The starting design is an antibody Fv that sits across a largely helical face of its target, a bacterial DUF520 family protein. All structures and effects described here come from computation, not from experiment.

Target: MQGLDQSMAKQIAADIRANAPKAKPQIQGDLVRVTSASKDELQKVISLLRESDYDTPLQFVNYR

Starting design: VH: EVQLVQSGAEVKKPGASVKVSCKASGFKSEISYYHWVRQRPGQGLEWIGWINQLTGRTMFDPKFQGKARITVDASISTAYLELSRLRSDDTAVYYCSRSDLAYWGQGTLVTVSS VL: AVVMTQTPLSLPVTLGQPASISCKSSQSLVDSYGVQAVNWFQQRPGQSPKRLIYLGSNRDSGVPDRFSGSGSGTDFTLKISRVEAEDLGVYYCWQDINKPGTFGQGTKLEIK

The predicted pose of the binder on its target:
Amino acid sequence: MQGLDQSMAKQIAADIRANAPKAKPQIQGDLVRVTSASKDELQKVISLLRESDYDTPLQFVNYR
Amino acid sequence: EVQLVQSGAEVKKPGASVKVSCKASGFKSEISYYHWVRQRPGQGLEWIGWINQLTGRTMFDPKFQGKARITVDASISTAYLELSRLRSDDTAVYYCSRSDLAYWGQGTLVTVSS
Amino acid sequence: AVVMTQTPLSLPVTLGQPASISCKSSQSLVDSYGVQAVNWFQQRPGQSPKRLIYLGSNRDSGVPDRFSGSGSGTDFTLKISRVEAEDLGVYYCWQDINKPGTFGQGTKLEIK
């Protein structure tokens, strides 16, 4: 079960890097923390992930 | 370039089945879902359902449960909508869409007539 | 299921004048991330739908700035500051906070 959570977190992080280059995903355990100085970029990431029915916890931080 | 290209128009008789394809290219996301949306002549948009291409899980609007089946072949980046036991009121344009409905296919006209 | 009620269903306009379309939901559309999860779509005659606005107020790339989305909770508005001929067509609101996702009935923007 640990590996499945980690695999999904890695895929989420990869998708974020590919689609929202001003956002920085970091895997912290089974949580993906997404930081960006751009509120617009975080909104793009939220839109990308809204469909998610995965168990991976997400955290969004607008860092100025 | 991001594209969703759907299979061509279909003409079917009542009682038949149809399978519409939607090939995705240029998408940078493995986690975004394929959606299917129906539009009958002169009417609004009706959401049919989605498929998670990573897990194969689906969700449908209740009125399409048992009527529609959605599958995906991730190896060729293609989703399918299958409709069974077609009736004349299934005549519509069927769209696929991805990324929270940001990208849309060109639509596939399915005509059901005797 | 969440009901999305659009008003008006038909909106005759004079080119160059503003237009406003309302969408009311039967439930709050604030999602778990605190955003207003309403999208707006435009469908020109004979074309596929096009997303104009996502998450209440964000314009998609390439959408003219005469389009704006606003609102909160259950009441949402799409505004066009100066209607152009290319804006004619049908507009839909959409939510997917409460699955399954649902569209509004559509608002047809047409020449007066």
């Amino acid at each position: 079960m640990q590996g499945l959570d980690q695999s999904m977190a890695k895929q989420i992080a990869a998708d974020i890097r590919a689609n929202a280059p001003k956002a920085k995903p970091q895997i912290q355990g089974d949580l993906v923390r997404v930081t960006s100085a751009s509120k617009d970029e975080l909104q793009k990431v939220i839109s990308l992930l809204r469909e998610s029915d995965y168990d991976t916890p997400l955290q969004f931080v607008n860092y100025r | 370039e991001v594209q969703l290209v759907q299979s061509g128009a279909e003409v079917k008789k009542p009682g038949a089945s149809v399978k519409v394809s939607c090939k995705a290219s240029g998408f940078k996301s493995e986690i975004s879902y394929y959606h299917w949306v129906r539009q009958r002549p002169g009417q609004g948009l009706e959401w049919i359902g989605w498929i998670n291409q990573l897990t194969g899980r689906t969700m449908f609007d209740p009125k399409f449960q048992g009527k529609a089946r959605i599958t995906v072949d991730a190896s060729i980046s293609t989703a399918y909508l299958e409709l069974s036991r077609l009736r004349s009121d299934d005549t519509a344009v069927y769209y696929c869409s991805r990324s929270d409905l940001a990208y849309w296919g060109q639509g596939t006209l399915v005509t059901v007539s005797s | 299921a969440v009901v999305m009620t659009q008003t008006p269903l038909s909106l005759p306009v004079t080119l160059g004048q503003p237009a406003s379309i309302s969408c009311k939901s039967s439930q709050s559309l604030v999602d778990s991330y605190g955003v207003q999860a309403v999208n707006w779509f435009q469908q020109r005659p004979g074309q596929s739908p096009k997303r104009l606005i996502y998450l209440g107020s964000n314009r998609d790339s390439g959408v003219p700035d005469r389009f704006s989305g606003s609102g909160s909770g259950t009441d949402f508005t799409l505004k066009i500051s100066r209607v152009e001929a290319e804006d004619l067509g049908v507009y839909y609101c959409w939510q997917d906070i409460n699955k399954p996702g649902t569209f509004g009935q559509g608002t047809k923007l047409e020449i007066k």

Numbering runs sequentially along each chain rather than by an antibody scheme. Heavy-chain Ile31 lies against target Gln11, Ile12 and Asp15, while heavy-chain Tyr33, His35 and Asn52 hydrogen-bond to the acidic patch around target Glu51 and Asp53. The light chain covers the target helix from Gln43 to Arg50, and its Asp31 and Asp96 both form salt bridges with that arginine.

Light-chain Tyr33Val is a poorer predicted binder than the start. The tyrosine in CDR-L1 rests on target Leu58 and Phe60, and with valine the model cannot place the antibody reliably. A side chain this short may not reach that hydrophobic patch.

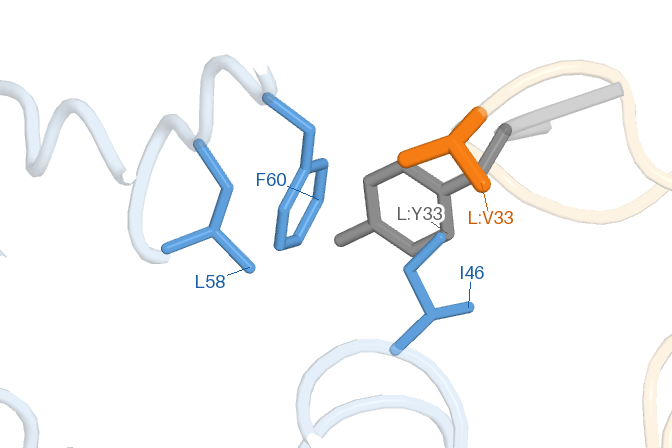
Light-chain Tyr33Val, with the old side chain in gray, the new in orange, and target Ile46, Leu58 and Phe60 in blue. In every panel, a dashed line is a polar contact in that particular model; the description keeps to bonds found in a majority of the models.

Heavy-chain Lys28Gln comes out behind in the prediction. The CDR-H1 lysine lies against target Ala18, and the mutant has no dependable binding mode. That modest contact hardly explains the loss.

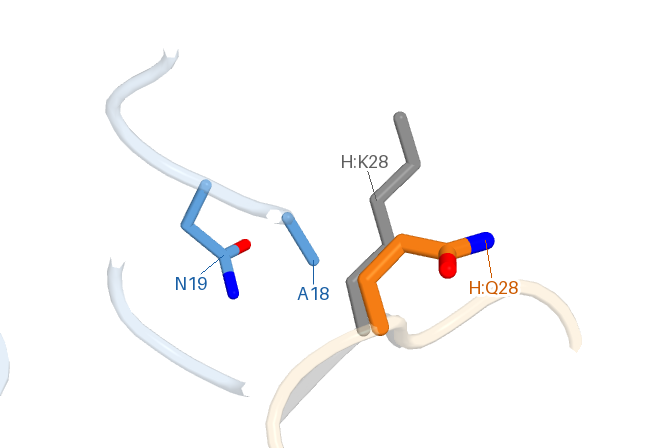
Heavy-chain Lys28Gln beside target Ala18 and Asn19.

With light-chain Pro100Leu, predicted affinity rises sharply, and this becomes the running best. Neither residue makes lasting contact with the target, so the effect is presumably indirect, perhaps through a change in the shape of CDR-L3. Heavy-chain Thr55 gains a hydrogen bond to target Asp53, and new packing appears at target Arg50 and Glu51, although heavy-chain Tyr33 loses its bonds to the target backbone.

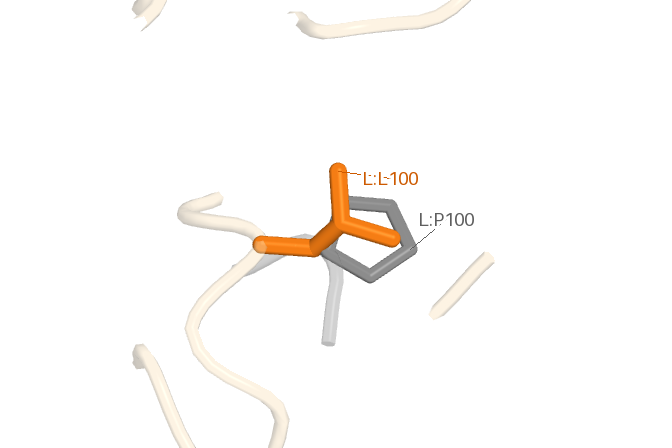
Light-chain Pro100Leu, with no target residue near enough to show.

Heavy-chain His35Leu sends computed binding down. The CDR-H1 histidine hydrogen-bonds to target Glu51, whereas leucine only grazes it, and heavy-chain Asp100 stops packing there too. The carboxylate probably needs a polar partner here.

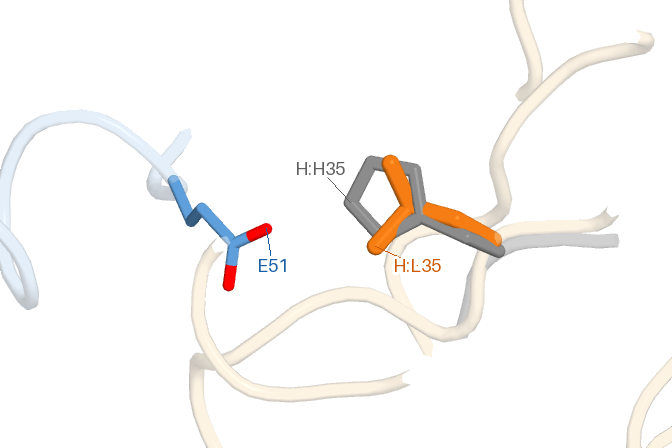
Heavy-chain His35Leu next to target Glu51.

The mutant combining heavy-chain Ser32Gly and light-chain Leu55Glu is less likely to bind, by the model. Glycine adds a backbone hydrogen bond to target Glu51, and the CDR-L2 glutamate bonds to target Ser47 and pairs with Arg50. But the leucine's packing against target Ile46 and Ser47 goes, as does that of light-chain Val35 and Tyr54. The polar gains may not repay this, though neither change is tested alone.

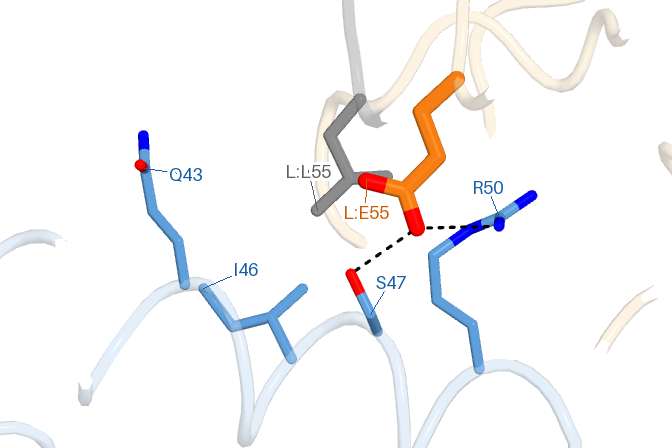
Light-chain Leu55Glu among target Gln43, Ile46, Ser47 and Arg50.

Light-chain Val35Ile with light-chain Ile97Leu falls far behind in the prediction. Position 35 still touches target Ile46, and position 97 remains at the fringe of target Arg50. Light-chain Tyr33 loses contact with both, which could reflect crowding in CDR-L1, but the size of the drop is not well explained.

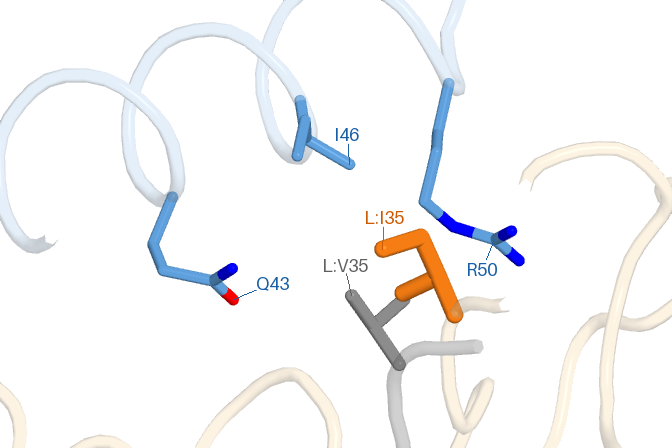
Light-chain Val35Ile near target Gln43, Ile46 and Arg50.

Heavy-chain Ser99Tyr and Asp100Asn, both in CDR-H3, leave computed binding about level, and the running best stands. The tyrosine reaches target Asn19 and Leu48. Asparagine keeps the bond to target Ser47 and replaces a like-charge approach to Glu51 with a hydrogen bond. These contacts look favorable and do not explain the lack of a gain.

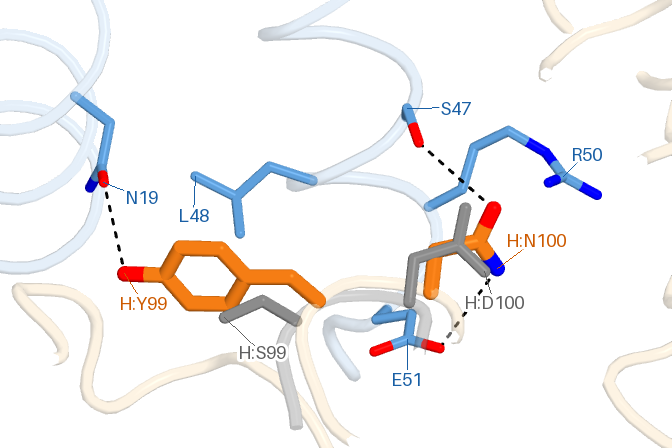
Heavy-chain Ser99Tyr and Asp100Asn with target Asn19, Ser47, Leu48 and Glu51.

Heavy-chain Tyr33Glu plus light-chain Asn58Asp gives a much poorer predicted binder. The original side chains hydrogen-bond to target Asp53 and Gln43 respectively, and the mutant finds no convincing placement. Repulsion of the new glutamate by target Glu51 and Asp53 is plausible, although the aspartate may contribute.

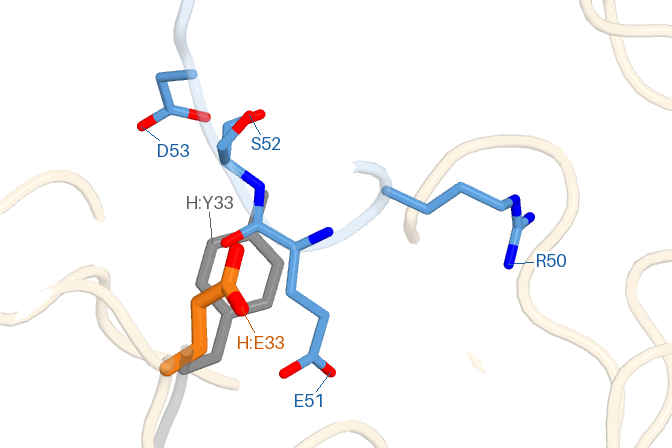
Heavy-chain Tyr33Glu, laid onto the earlier design's pose, by target Glu51 and Asp53.

When heavy-chain Tyr33Ala is paired with heavy-chain Thr55Ile, predicted affinity falls steeply. Alanine retains the contacts with target Glu51, but neither new side chain can hydrogen-bond to target Asp53 as the old ones do, and heavy-chain Asn52 lets go of it as well. Stripping that carboxylate of partners is the likely cost.

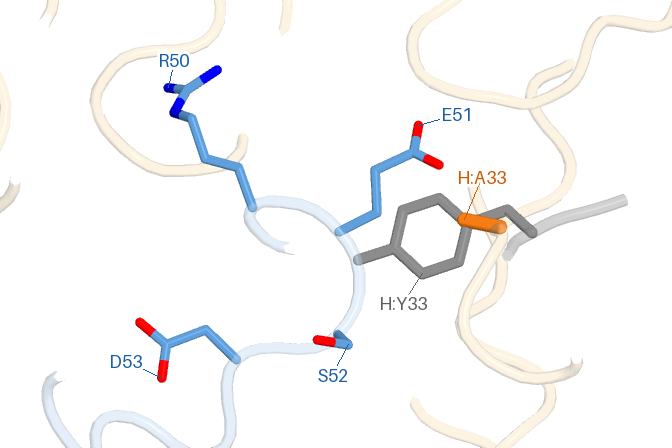
Heavy-chain Tyr33Ala facing target Arg50 through Asp53.

Heavy-chain Glu30Thr with heavy-chain Asp100Asn makes no appreciable difference to the prediction and is not kept. Threonine turns packing against target Gln11 into a hydrogen bond, and asparagine removes a negative charge beside target Glu51. Bonds to target Ser47 and Asp53 are lost, so gains and losses may cancel.

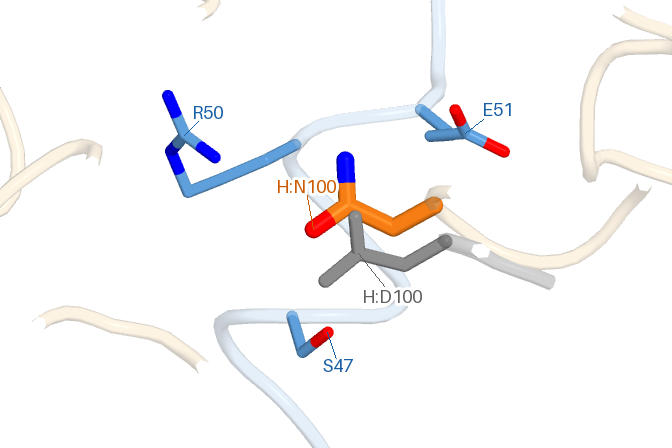
Heavy-chain Asp100Asn with target Ser47, Arg50 and Glu51.

Computed binding goes down with light-chain Val35Asn. Valine sits against target Ile46, which the polar asparagine scarcely reaches, and light-chain Tyr33 again comes away from target Ile46 and Arg50. Taken with the isoleucine mutant, this suggests that both valine's size and its nonpolar character matter.

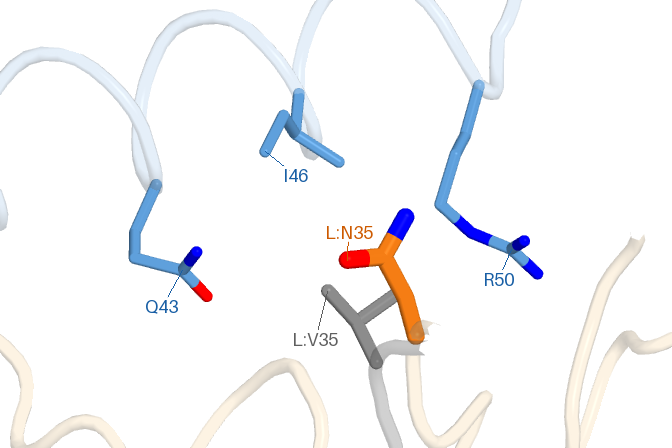
Light-chain Val35Asn opposite target Gln43, Ile46 and Arg50.

Heavy-chain Ser29Lys together with light-chain Asp31Met is far less likely to bind, by the model, which settles on no clear complex. The serine is peripheral, whereas the aspartate forms a salt bridge with target Arg50 that methionine cannot. That loss is the natural suspect, though the lysine cannot be cleared.

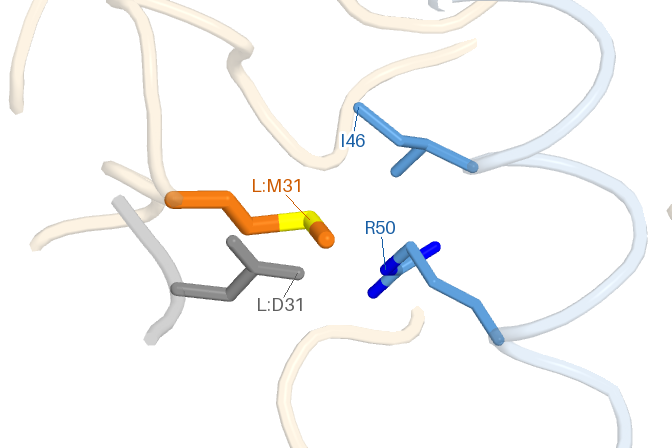
Light-chain Asp31Met, superposed on the earlier design's pose, near target Ile46 and Arg50.

A mutant carrying heavy-chain Asp100Leu and light-chain Asp96Leu and Ile97Leu comes out behind in the prediction. The leucines at 100 and 96 lean on target Arg50 and Glu51 respectively, while position 97 stays marginal. The heavy-chain bond to target Ser47 and the light-chain Asp96 salt bridge to target Arg50 disappear, and nonpolar contact seems a poor substitute.

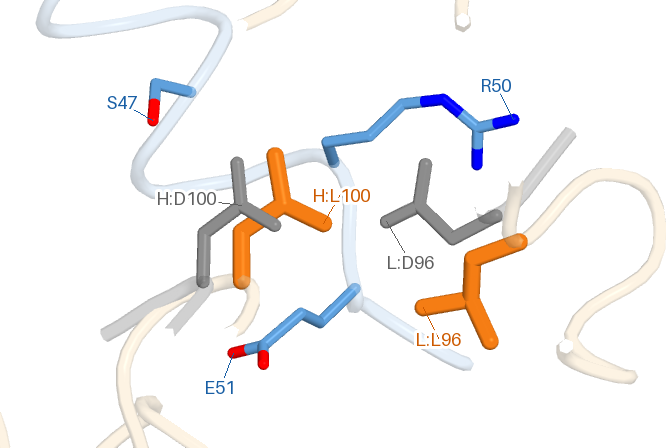
Heavy-chain Asp100Leu and light-chain Asp96Leu around target Ser47, Arg50 and Glu51.

Light-chain Tyr54His lowers predicted affinity. This framework tyrosine spans target Gln43, Lys44 and Ser47, but histidine only brushes Ser47. Light-chain Leu55 also loses target Ile46, and light-chain Asn58 loses target Gln43, so the larger ring probably helps seat CDR-L2 on the helix.

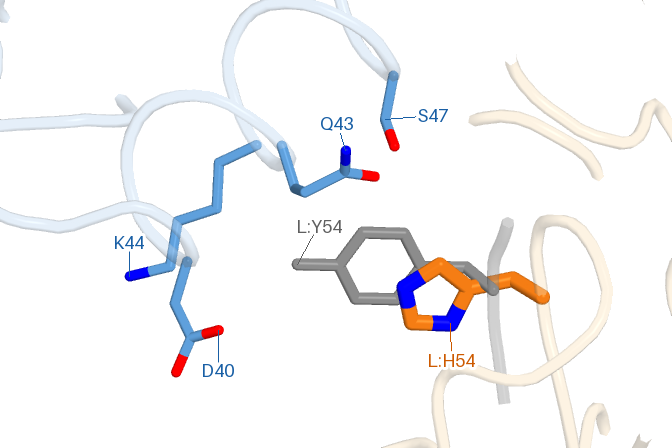
Light-chain Tyr54His alongside target Asp40, Gln43, Lys44 and Ser47.

Light-chain Ala37Asn makes a far poorer predicted binder. Alanine is only just in contact with target Arg50, and the mutant yields no trustworthy structure of the complex. There may be no room for a larger, polar group at the base of CDR-L1.

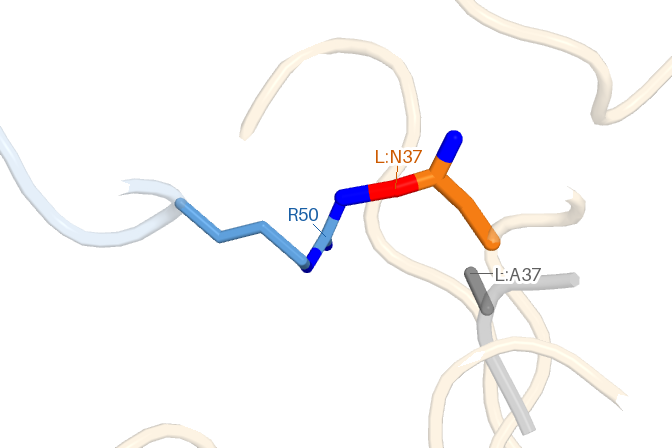
Light-chain Ala37Asn, overlaid on the earlier design's pose, with target Arg50.

With heavy-chain Tyr33Arg and light-chain Tyr33Ile, computed binding goes up, and both changes enter the running best. Arginine replaces the hydrogen bond to target Asp53 with a salt bridge and adds a bond to the backbone of target Glu51. Isoleucine holds on to target Phe60 but gives up Ile46 and Arg50. Charge complementarity is an attractive explanation, consistent with the glutamate and alanine mutants, but the two changes are not separated.

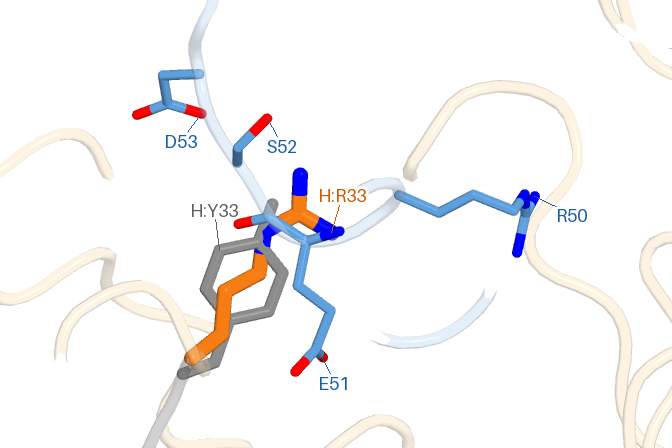
Heavy-chain Tyr33Arg facing target Arg50, Glu51, Ser52 and Asp53.

Heavy-chain Ser32Asp, Ser99Ile and Asp100Asn together come out ahead in the prediction and are carried forward. Asparagine keeps the bond to target Ser47 and packs against Glu51, while isoleucine makes only glancing contact. The new aspartate puts a like charge near target Glu51, yet heavy-chain Arg33 gains a salt bridge to that same glutamate. No single change can take the credit, and Asp100Asn brings no gain in its earlier pairings.

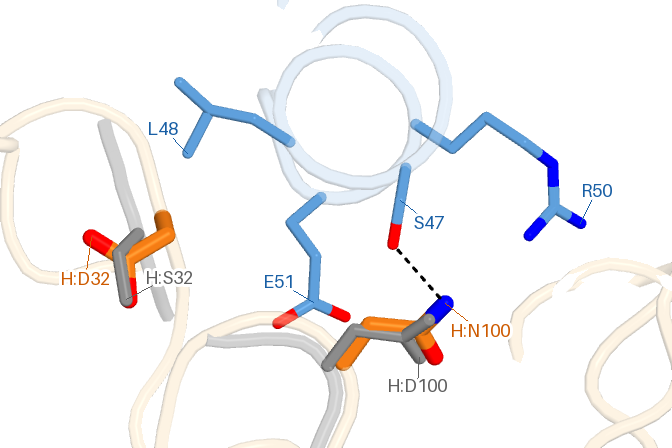
Heavy-chain Ser32Asp and Asp100Asn with target Ser47, Leu48, Arg50 and Glu51.

Heavy-chain Asp32Asn drops predicted affinity far below that of the running best. The like charge near target Glu51 is gone, but asparagine hardly engages the target, and heavy-chain Ile31 loses its packing against target Leu48. The aspartate may help position CDR-H1 or the adjacent heavy-chain Arg33, since its direct contacts do not explain its value.

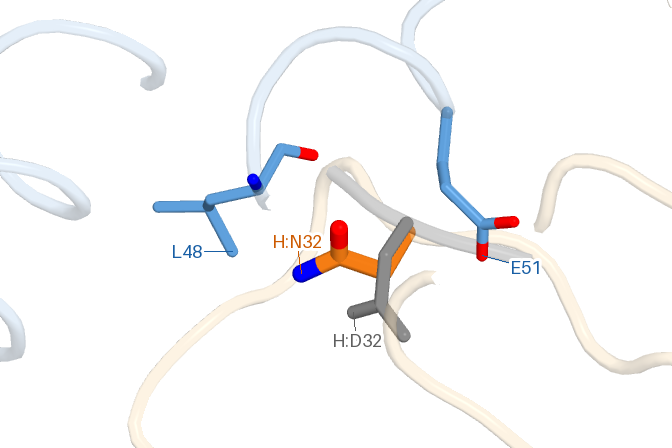
Heavy-chain Asp32Asn near target Leu48 and Glu51.

The best design overall carries heavy-chain Ser32Asp, Tyr33Arg, Ser99Ile and Asp100Asn with light-chain Tyr33Ile and Pro100Leu. It is a far better predicted binder than the start, although confidence in its modelled interface is only moderate.

Final design: VH: EVQLVQSGAEVKKPGASVKVSCKASGFKSEIDRYHWVRQRPGQGLEWIGWINQLTGRTMFDPKFQGKARITVDASISTAYLELSRLRSDDTAVYYCSRINLAYWGQGTLVTVSS VL: AVVMTQTPLSLPVTLGQPASISCKSSQSLVDSIGVQAVNWFQQRPGQSPKRLIYLGSNRDSGVPDRFSGSGSGTDFTLKISRVEAEDLGVYYCWQDINKLGTFGQGTKLEIK

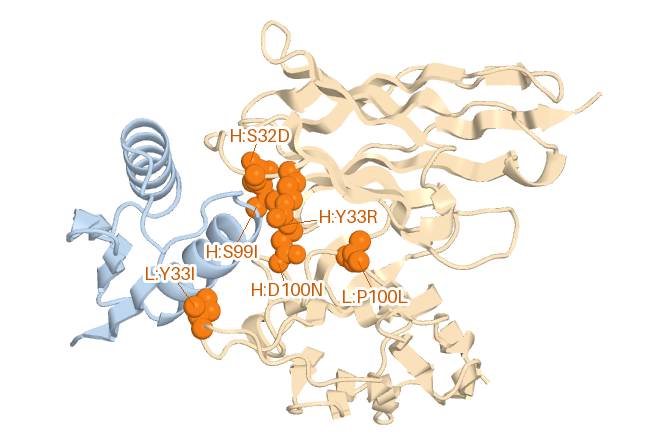
The whole final complex, with the target pale blue, the binder pale orange and the changed side chains as orange spheres.

The predictions favor a binder that surrounds target Glu51 and Asp53 with positive charge and hydrogen-bond donors, here heavy-chain Arg33, His35, Asn52 and Thr55, and meets target Arg50 with acids at light-chain 31 and 96. Heavy-chain 100 suits a polar residue that can bond to target Ser47. Packing comes from heavy-chain Ile31 near target Ile12 and Leu48, and from light-chain Val35, Tyr54 and Leu55 along target Gln43 to Ser47. Two preferences would be missed from contacts alone: leucine over proline at light-chain 100, and aspartate over asparagine at heavy-chain 32.

The predictions disfavor replacing the partners of the target's charged residues with nonpolar side chains, putting an acid at heavy-chain 33, making the light-chain packing surface more polar, or introducing a larger polar residue at light-chain Ala37.